# Substitutions in a minibinder against a Streptomyces endonuclease

Target, a DNA/RNA non-specific endonuclease from an unclassified Streptomyces: MPLTTRFPFTQDNCTDGQSAVFYQPLDQYDRAQGVQACLNKGDFSWINDNGQTMGNSDSMIAGSPVPRPMRNFPETITPGMKKRMNRGHLLANTLGGSGTDRRNLVSLYGTPNRSQMRKVENEVARMVEAGDTVYYEVTAHYTGRNGAPDYLTIKWLNMDTGEVPLDPITIWNTPSGLQP

Starting binder, 72 residues: MSEFKQITEKEWEAIFDDYLIVEVEMFEEDGYFYDDPLLRNKKGEVIILQVKSPIDEEGDLYGEELYARVIN

Predicted starting complex, target first:
Amino acid sequence: MPLTTRFPFTQDNCTDGQSAVFYQPLDQYDRAQGVQACLNKGDFSWINDNGQTMGNSDSMIAGSPVPRPMRNFPETITPGMKKRMNRGHLLANTLGGSGTDRRNLVSLYGTPNRSQMRKVENEVARMVEAGDTVYYEVTAHYTGRNGAPDYLTIKWLNMDTGEVPLDPITIWNTPSGLQP
Amino acid sequence: MSEFKQITEKEWEAIFDDYLIVEVEMFEEDGYFYDDPLLRNKKGEVIILQVKSPIDEEGDLYGEELYARVIN
């Protein structure tokens, strides 16, 4: 498992060795703000039958409280339909992220969580599984006192190859994951 | 009418290589929450995906079963 650090670090501090995670503290509205990670293969000891890295055993099956979204959600669904959001991880469990630490949990719609964001997470997981060290950073962006983020931004850097994403990564927290 | 067929996580991921999300339908039925994106490829072919998740006592979703239904 990655070592949880007490202080933030920079990508220059992400070197081959012990994986590390810094969870930004909750903000004044008890919302998760962001996570930095330095990811090394030695902390990911298994791959499931689908080729996915099995990550942090501190998974979503642990019964810790999840921050509830505030009632000021955007109007996004057919009248009469209840809005439901997933317990989204800023740092995915497969990348060593906690499923029980509120600093790692945000309310996300299912589709962006399972499509746009999952794709990025799996790309990073494949690089780490190949033996590379990857710096990974996720930031949550809120409007006012909304309980759920409007969008997430993701940065990563492959410390061995110098590779970065082709385009800036924004995960829109809308039902379709498409920009409003 | 074609029916939903259960798919693996790998099959789910692969669909997004060629298909783009157009819209999403969400609904609840019999203690499950359904998240059904509609996708289209460059040829105009349509696939409907579905995530079926149980709703727990606190109203949270846990677990997921993945399905696909091809249209055309």

The site comprised a helical stretch of the target from Gly110 to Asn122, a loop and strand from Lys82 to Arg87, and neighboring loops, one bearing Pro175 and Ser176. The binder met this arginine-rich surface with its first helix, three strands and a loop. All complexes were modeled, so the structures and outcomes below are predictions rather than measurements. Each mutant was made from, and compared with, the best design up to that point, called the working design.

## Glu13→Lys

Glu13, in the binder's first helix, hydrogen-bonded to target Asn122 and formed a salt bridge with target Arg126. Lysine here was predicted to destabilize the complex severely. The mutant could not be placed reliably, plausibly because a positive side chain now faced arginines.

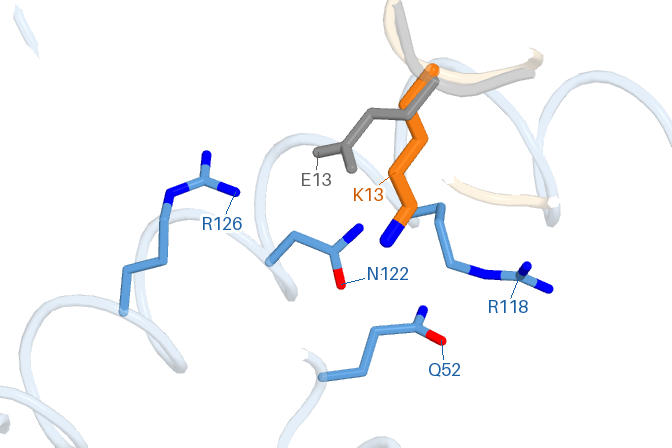
Glu13→Lys overlaid on the earlier pose, with the old side chain gray, the new one orange and target Gln52, Arg118, Asn122 and Arg126 blue. Only one of the repeated predictions is pictured each time, with dashes for its possible hydrogen bonds; the text follows the consensus of the predictions, so the two can differ.

## Asp35→Glu

Binder Asp35, on the second strand, hydrogen-bonded to the backbone and side chain of target Thr111. Lengthening it to glutamate was predicted to destabilize the complex. Glu35 kept these bonds and also touched target Gly110, so the contacts did not explain the loss.

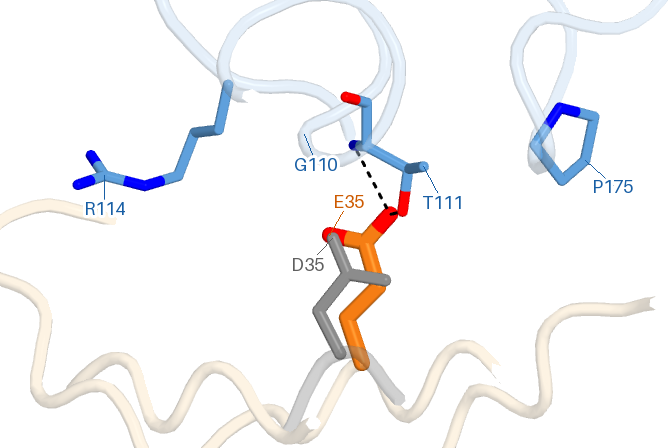
Asp35→Glu with target Gly110, Thr111, Arg114 and Pro175.

## Ile55→Leu

Ile55, in the binder's loop, rested against target Arg84. Its isomer leucine brought a large predicted destabilization. No dependable binding geometry emerged; isoleucine's branching near the backbone may have helped shape the loop around that arginine.

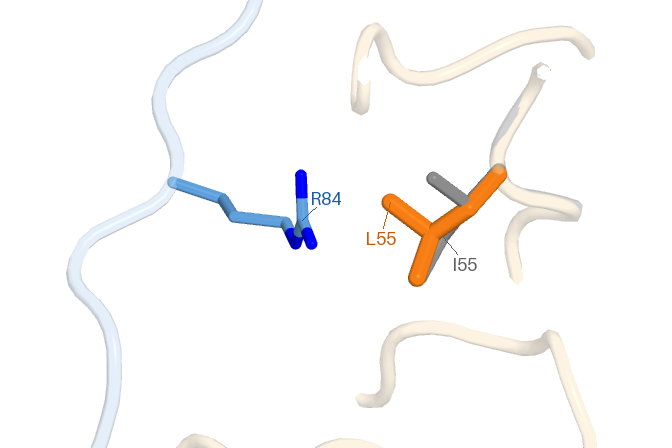
Ile55→Leu overlaid on the earlier pose beside target Arg84.

## Glu13→Gln

Glutamine replaced binder Glu13, the partner of target Asn122 and Arg126. The substitution was predicted to destabilize the complex greatly, and the binder's placement became uncertain. Glutamine retains glutamate's size and can hydrogen-bond, which pointed to the missing negative charge as the cause.

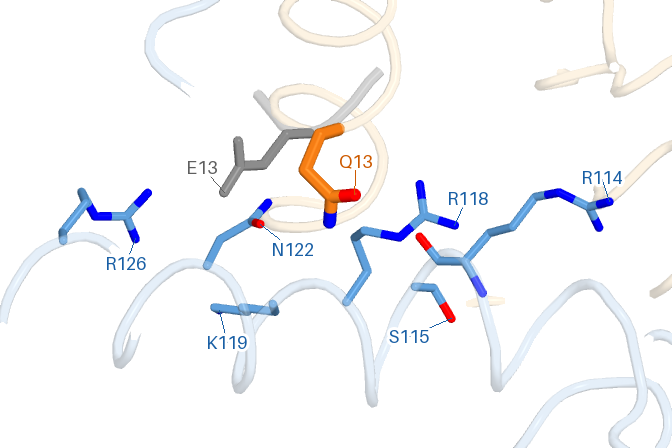
Glu13→Gln overlaid on the earlier pose near target Arg118, Asn122 and Arg126.

## Glu9→Tyr

Binder Glu9, in the first helix, formed a salt bridge with target Arg118. Tyrosine was predicted to stabilize the complex, and this mutant became the working design. Tyr9 lay against Arg118, which now paired with binder Glu13, while binder Glu64 lost its packing against target Arg114. The ring probably supplied a broad surface for Arg118 while the nearby acid took over the charge pairing.

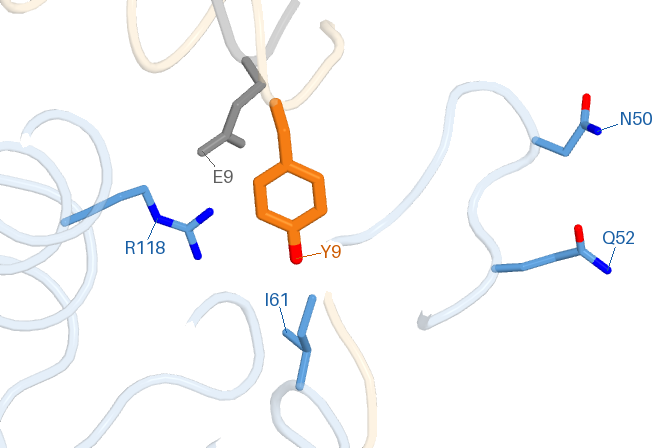
Glu9→Tyr with target Asn50, Gln52, Ile61 and Arg118.

## Ser53→Asp

Ser53, on the binder's third strand, only grazed target Arg114. With aspartate, predicted stability fell sharply. Asp53 made marginal contact with target Asn86 and Arg114 and formed no salt bridge. These contacts left the loss unexplained, although partly burying an unpaired charge could be costly.

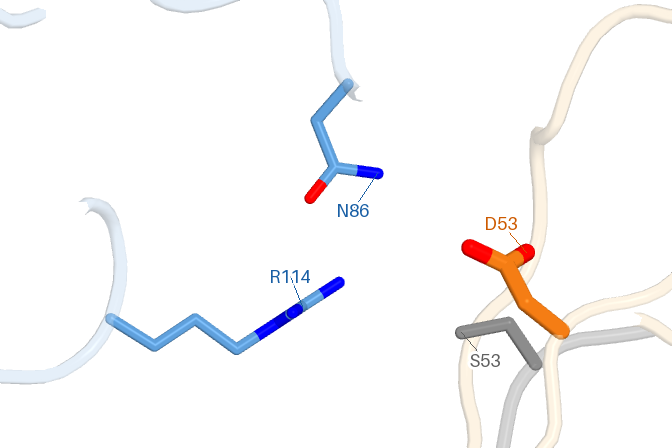
Ser53→Asp with target Asn86 and Arg114.

## Pro37→Asp

Binder Pro37, on the second strand, lay just within reach of target Thr111. Aspartate was predicted to destabilize the complex strongly. The model gave no trustworthy arrangement, perhaps because a carboxylate was poorly accommodated beside the threonine and the binder's own Asp35.

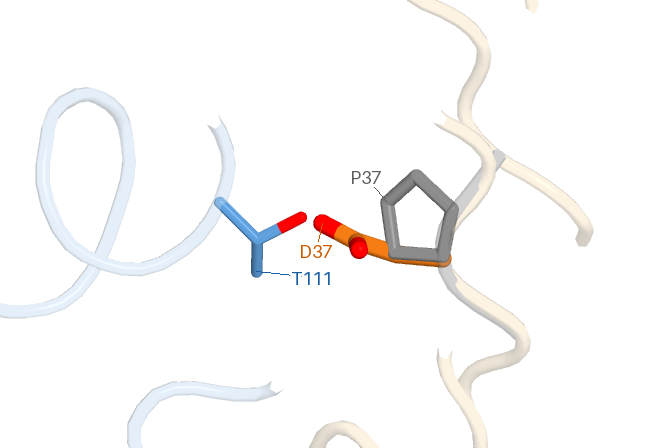
Pro37→Asp overlaid on the earlier pose beside target Thr111.

## Val24→Tyr

Val24, on the binder's first strand, nestled against target Thr111, Pro175 and Ser176. Introducing tyrosine caused a large drop in predicted stability. The mutant's contacts could not be assigned with confidence, but the ring was probably too bulky for a space that suited valine.

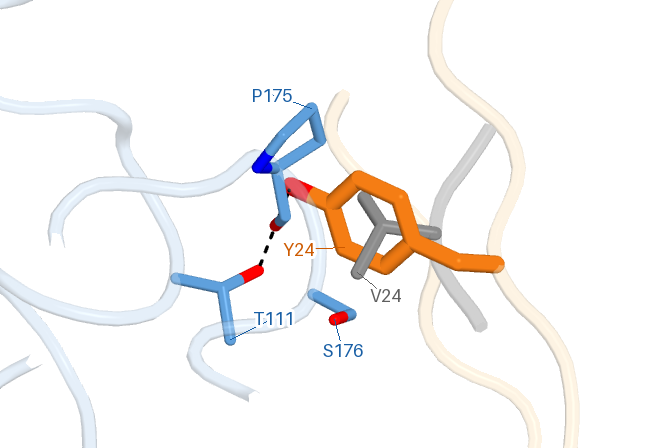
Val24→Tyr with target Thr111, Pro175 and Ser176.

## Ile21→Leu

Binder Ile21, also on the first strand, contacted target Ser176. Leucine in its place was predicted to destabilize the complex. Leu21 still touched Ser176, and binder Asp17 gained a salt bridge to target Lys119, but binder Asp35 lost a hydrogen bond to target Thr111. This exchange offered no clear explanation; leucine's weaker preference for strands may have contributed.

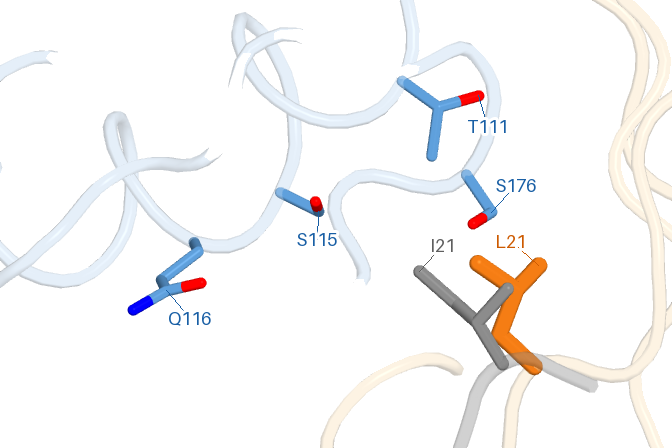
Ile21→Leu with target Thr111, Ser115, Gln116 and Ser176.

## Glu28→Met

Glu28, on the binder's first strand, lay along target Arg84 and formed a salt bridge with it. Methionine was predicted to be strongly destabilizing. The binder had no well-defined placement, suggesting that a long neutral side chain could not stand in for the charge pair.

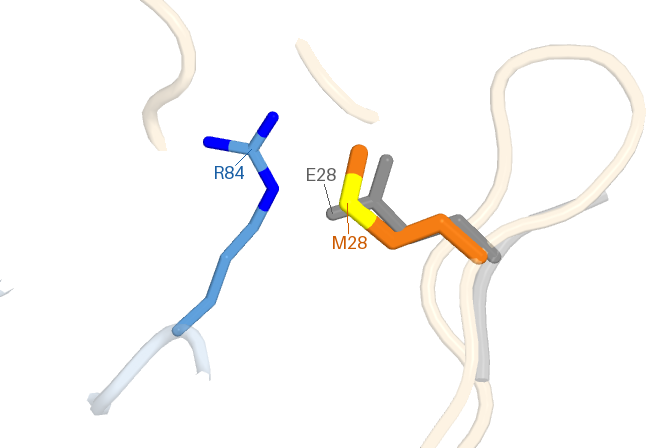
Glu28→Met overlaid on the earlier pose beside target Arg84.

## Pro37→Ile

Isoleucine replaced binder Pro37, which made only glancing contact with target Thr111. The substitution was predicted to stabilize the complex and was carried forward. Ile37 settled against Thr111, and binder Phe33 gained contact with target Lys83. Meanwhile, binder Asp35 lost its hydrogen bonds to Thr111, and binder Ile21 lost contact with target Ser176. Nonpolar contact from a residue well suited to strands apparently outweighed those losses.

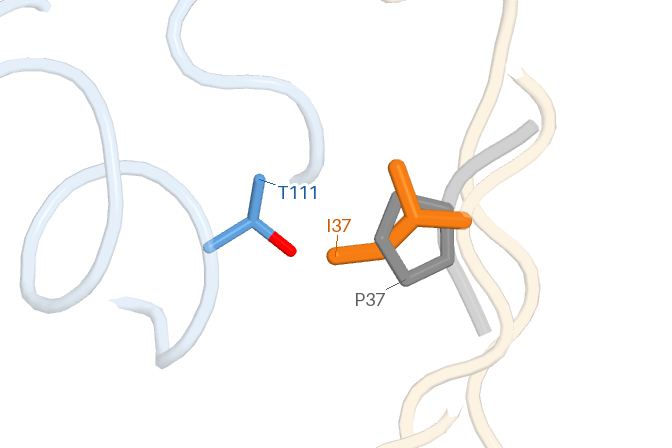
Pro37→Ile with target Thr111.

## Leu20→Asn

Binder Leu20, on the first strand, had no persistent contact with the target. Asparagine left predicted stability essentially unchanged and was not adopted. Asn20 also found no lasting partner, consistent with a position outside the interface.

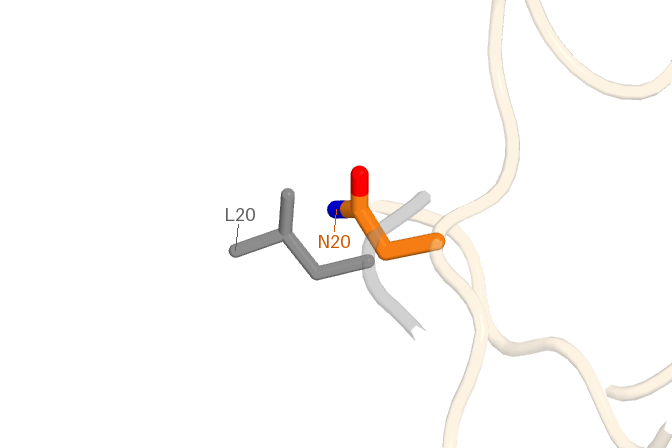
Leu20→Asn, with no target residue near enough to draw.

## Phe33→Ala

Phe33, on the binder's second strand, leaned on target Lys83 and Arg84. Truncation to alanine was predicted neither to stabilize nor to destabilize the complex appreciably, and the working design kept phenylalanine. Ala33 made no consistent target contact, so the ring's contacts had probably contributed little.

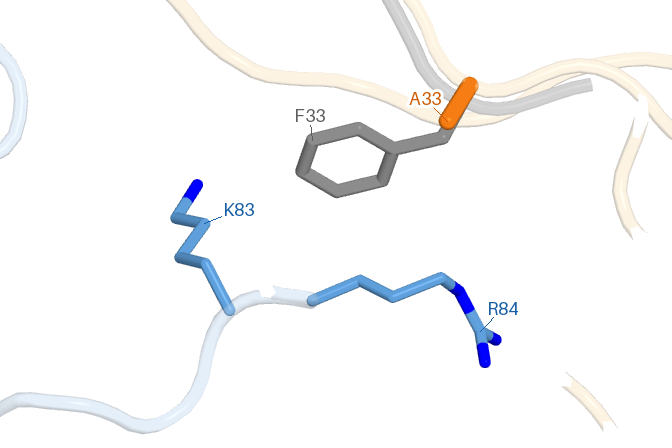
Phe33→Ala with target Lys83 and Arg84.

## Tyr9→Phe

In the working design, binder Tyr9 lay against target Arg118 and by now also hydrogen-bonded to target Arg114. Removing its hydroxyl was predicted to destabilize the complex. Phe9 retained only the Arg118 contact. Binder Trp12 lost its packing against Arg114 and binder Glu13 its salt bridge to Arg118, although binder Asp35 gained one to Arg114. The hydroxyl likely helped organize these arginines.

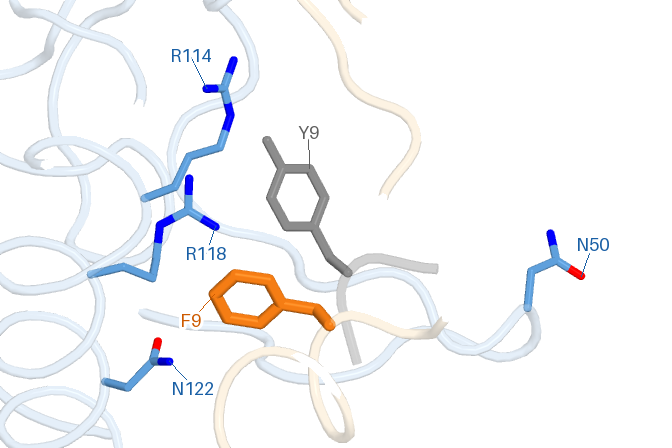
Tyr9→Phe with target Asn50, Arg114, Arg118 and Asn122.

## Leu61→Asn

Leu61, in the binder's loop, sat against target Arg84. The complex was predicted to be less stable with asparagine. Asn61 merely brushed target Asn86 and the binder shifted, its Met26 losing contact with target Lys83 and its Asp35 gaining a salt bridge to target Arg114. Asparagine seemed too short to replace leucine's packing with useful hydrogen bonds.

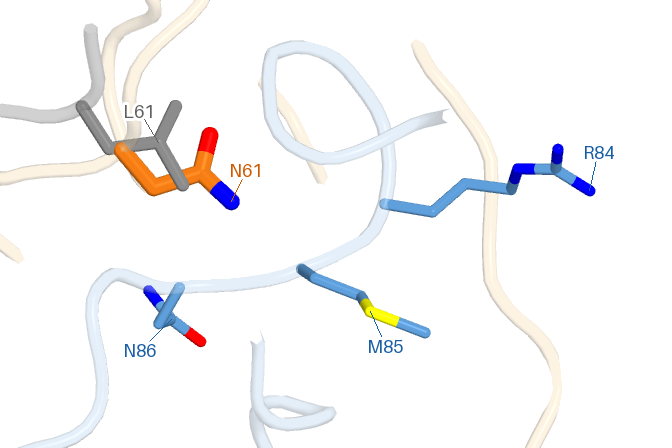
Leu61→Asn with target Arg84, Met85 and Asn86.

## Glu13→Asp

Binder Glu13 now ran alongside target Arg118, formed a salt bridge with it and hydrogen-bonded to target Asn122. Shortening it to aspartate was predicted to stabilize the complex, giving a new working design. Asp13 kept the salt bridge and hydrogen bond but gave up the packing. The contacts alone did not explain the gain; a shorter acid may sacrifice less flexibility in making the same bonds.

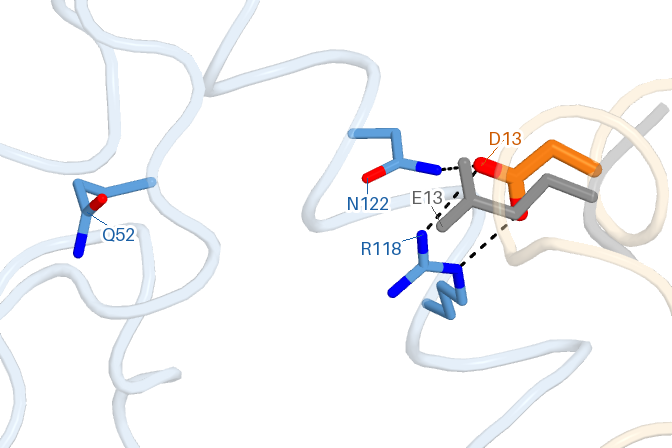
Glu13→Asp with target Gln52, Arg118 and Asn122.

## Leu61→Gln

Binder Leu61, still against target Arg84, was changed to glutamine. Predicted stability was about the same, and leucine was retained. Gln61 hydrogen-bonded to target Asn86 and the backbone of target Lys83. These bonds, which asparagine had not made, may have offset losses elsewhere: binder Met26 left Lys83, while Arg84 lost its salt bridge to binder Glu28 and its contact with binder Ile55.

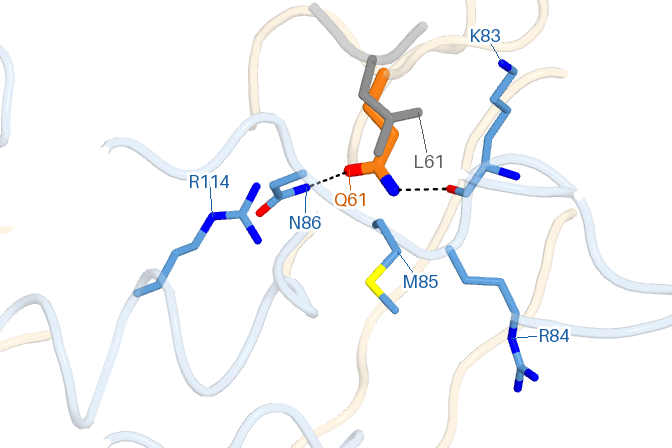
Leu61→Gln with target Lys83, Arg84, Met85, Asn86 and Arg114.

## Asp13→Ser

Binder Asp13 paired with target Arg118 and hydrogen-bonded to target Asn122. Replacing it with serine was predicted to destabilize the complex. Ser13 scarcely reached either partner, and binder Tyr9 lost its hydrogen bond to target Arg114. As with lysine and glutamine, the absence of a carboxylate was the likely cause.

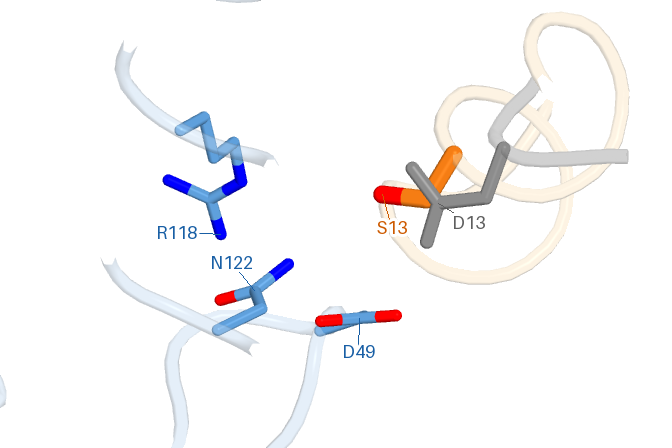
Asp13→Ser with target Asp49, Arg118 and Asn122.

## Glu9→Tyr/Glu13→Asp/Pro37→Ile

The best design overall carried Glu9→Tyr/Glu13→Asp/Pro37→Ile. Together, these substitutions were predicted to stabilize the complex greatly relative to the start, and the interface was modeled with confidence.

Final binder: MSEFKQITYKEWDAIFDDYLIVEVEMFEEDGYFYDDILLRNKKGEVIILQVKSPIDEEGDLYGEELYARVIN

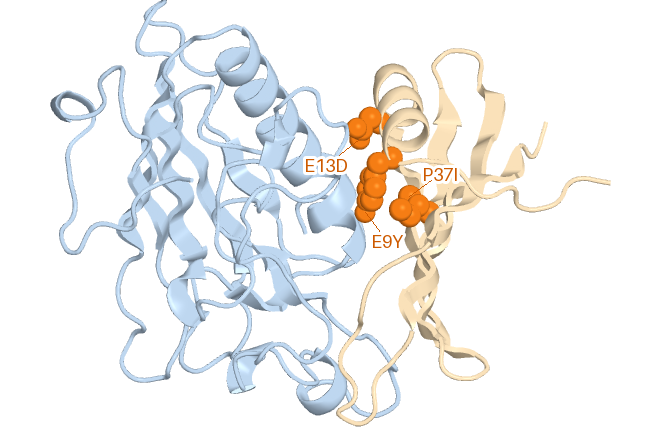
The final complex, with the target pale blue, the binder pale orange and the side chains of Tyr9, Asp13 and Ile37 as orange spheres.

## What the predictions favored

Against the target's helix, the predictions favored an aromatic ring with a hydroxyl at binder position 9, where tyrosine engaged target Arg114 and Arg118. Position 13 called for an acid facing target Arg118 and Asn122, preferably aspartate. Around target Thr111, branched nonpolar side chains were preferred: isoleucine at binder position 37, compact valine at 24 and, nearby, isoleucine over leucine at 21.

Target Arg84 was best served by a charge pair flanked by nonpolar contacts, from binder Glu28, Ile55 and Leu61, although glutamine was tolerated at 61. Binder positions 20 and 33 accepted the substitutions tried. Other final contacts were never tested by substitution, including binder Trp12 and Glu64 with target Arg114, binder Glu58 with target Arg71, and binder Asp60 with target Arg87.

The predictions disfavored removing the acid at binder position 13 or 28, placing a bulky ring at 24, or using a short amide at 61. Even conservative substitutions such as Ile55→Leu and Asp35→Glu were costly. Despite the site's many arginines, new aspartates at 37 and 53 were strongly disfavored, suggesting that negative charge is best avoided where it has no well-placed partner.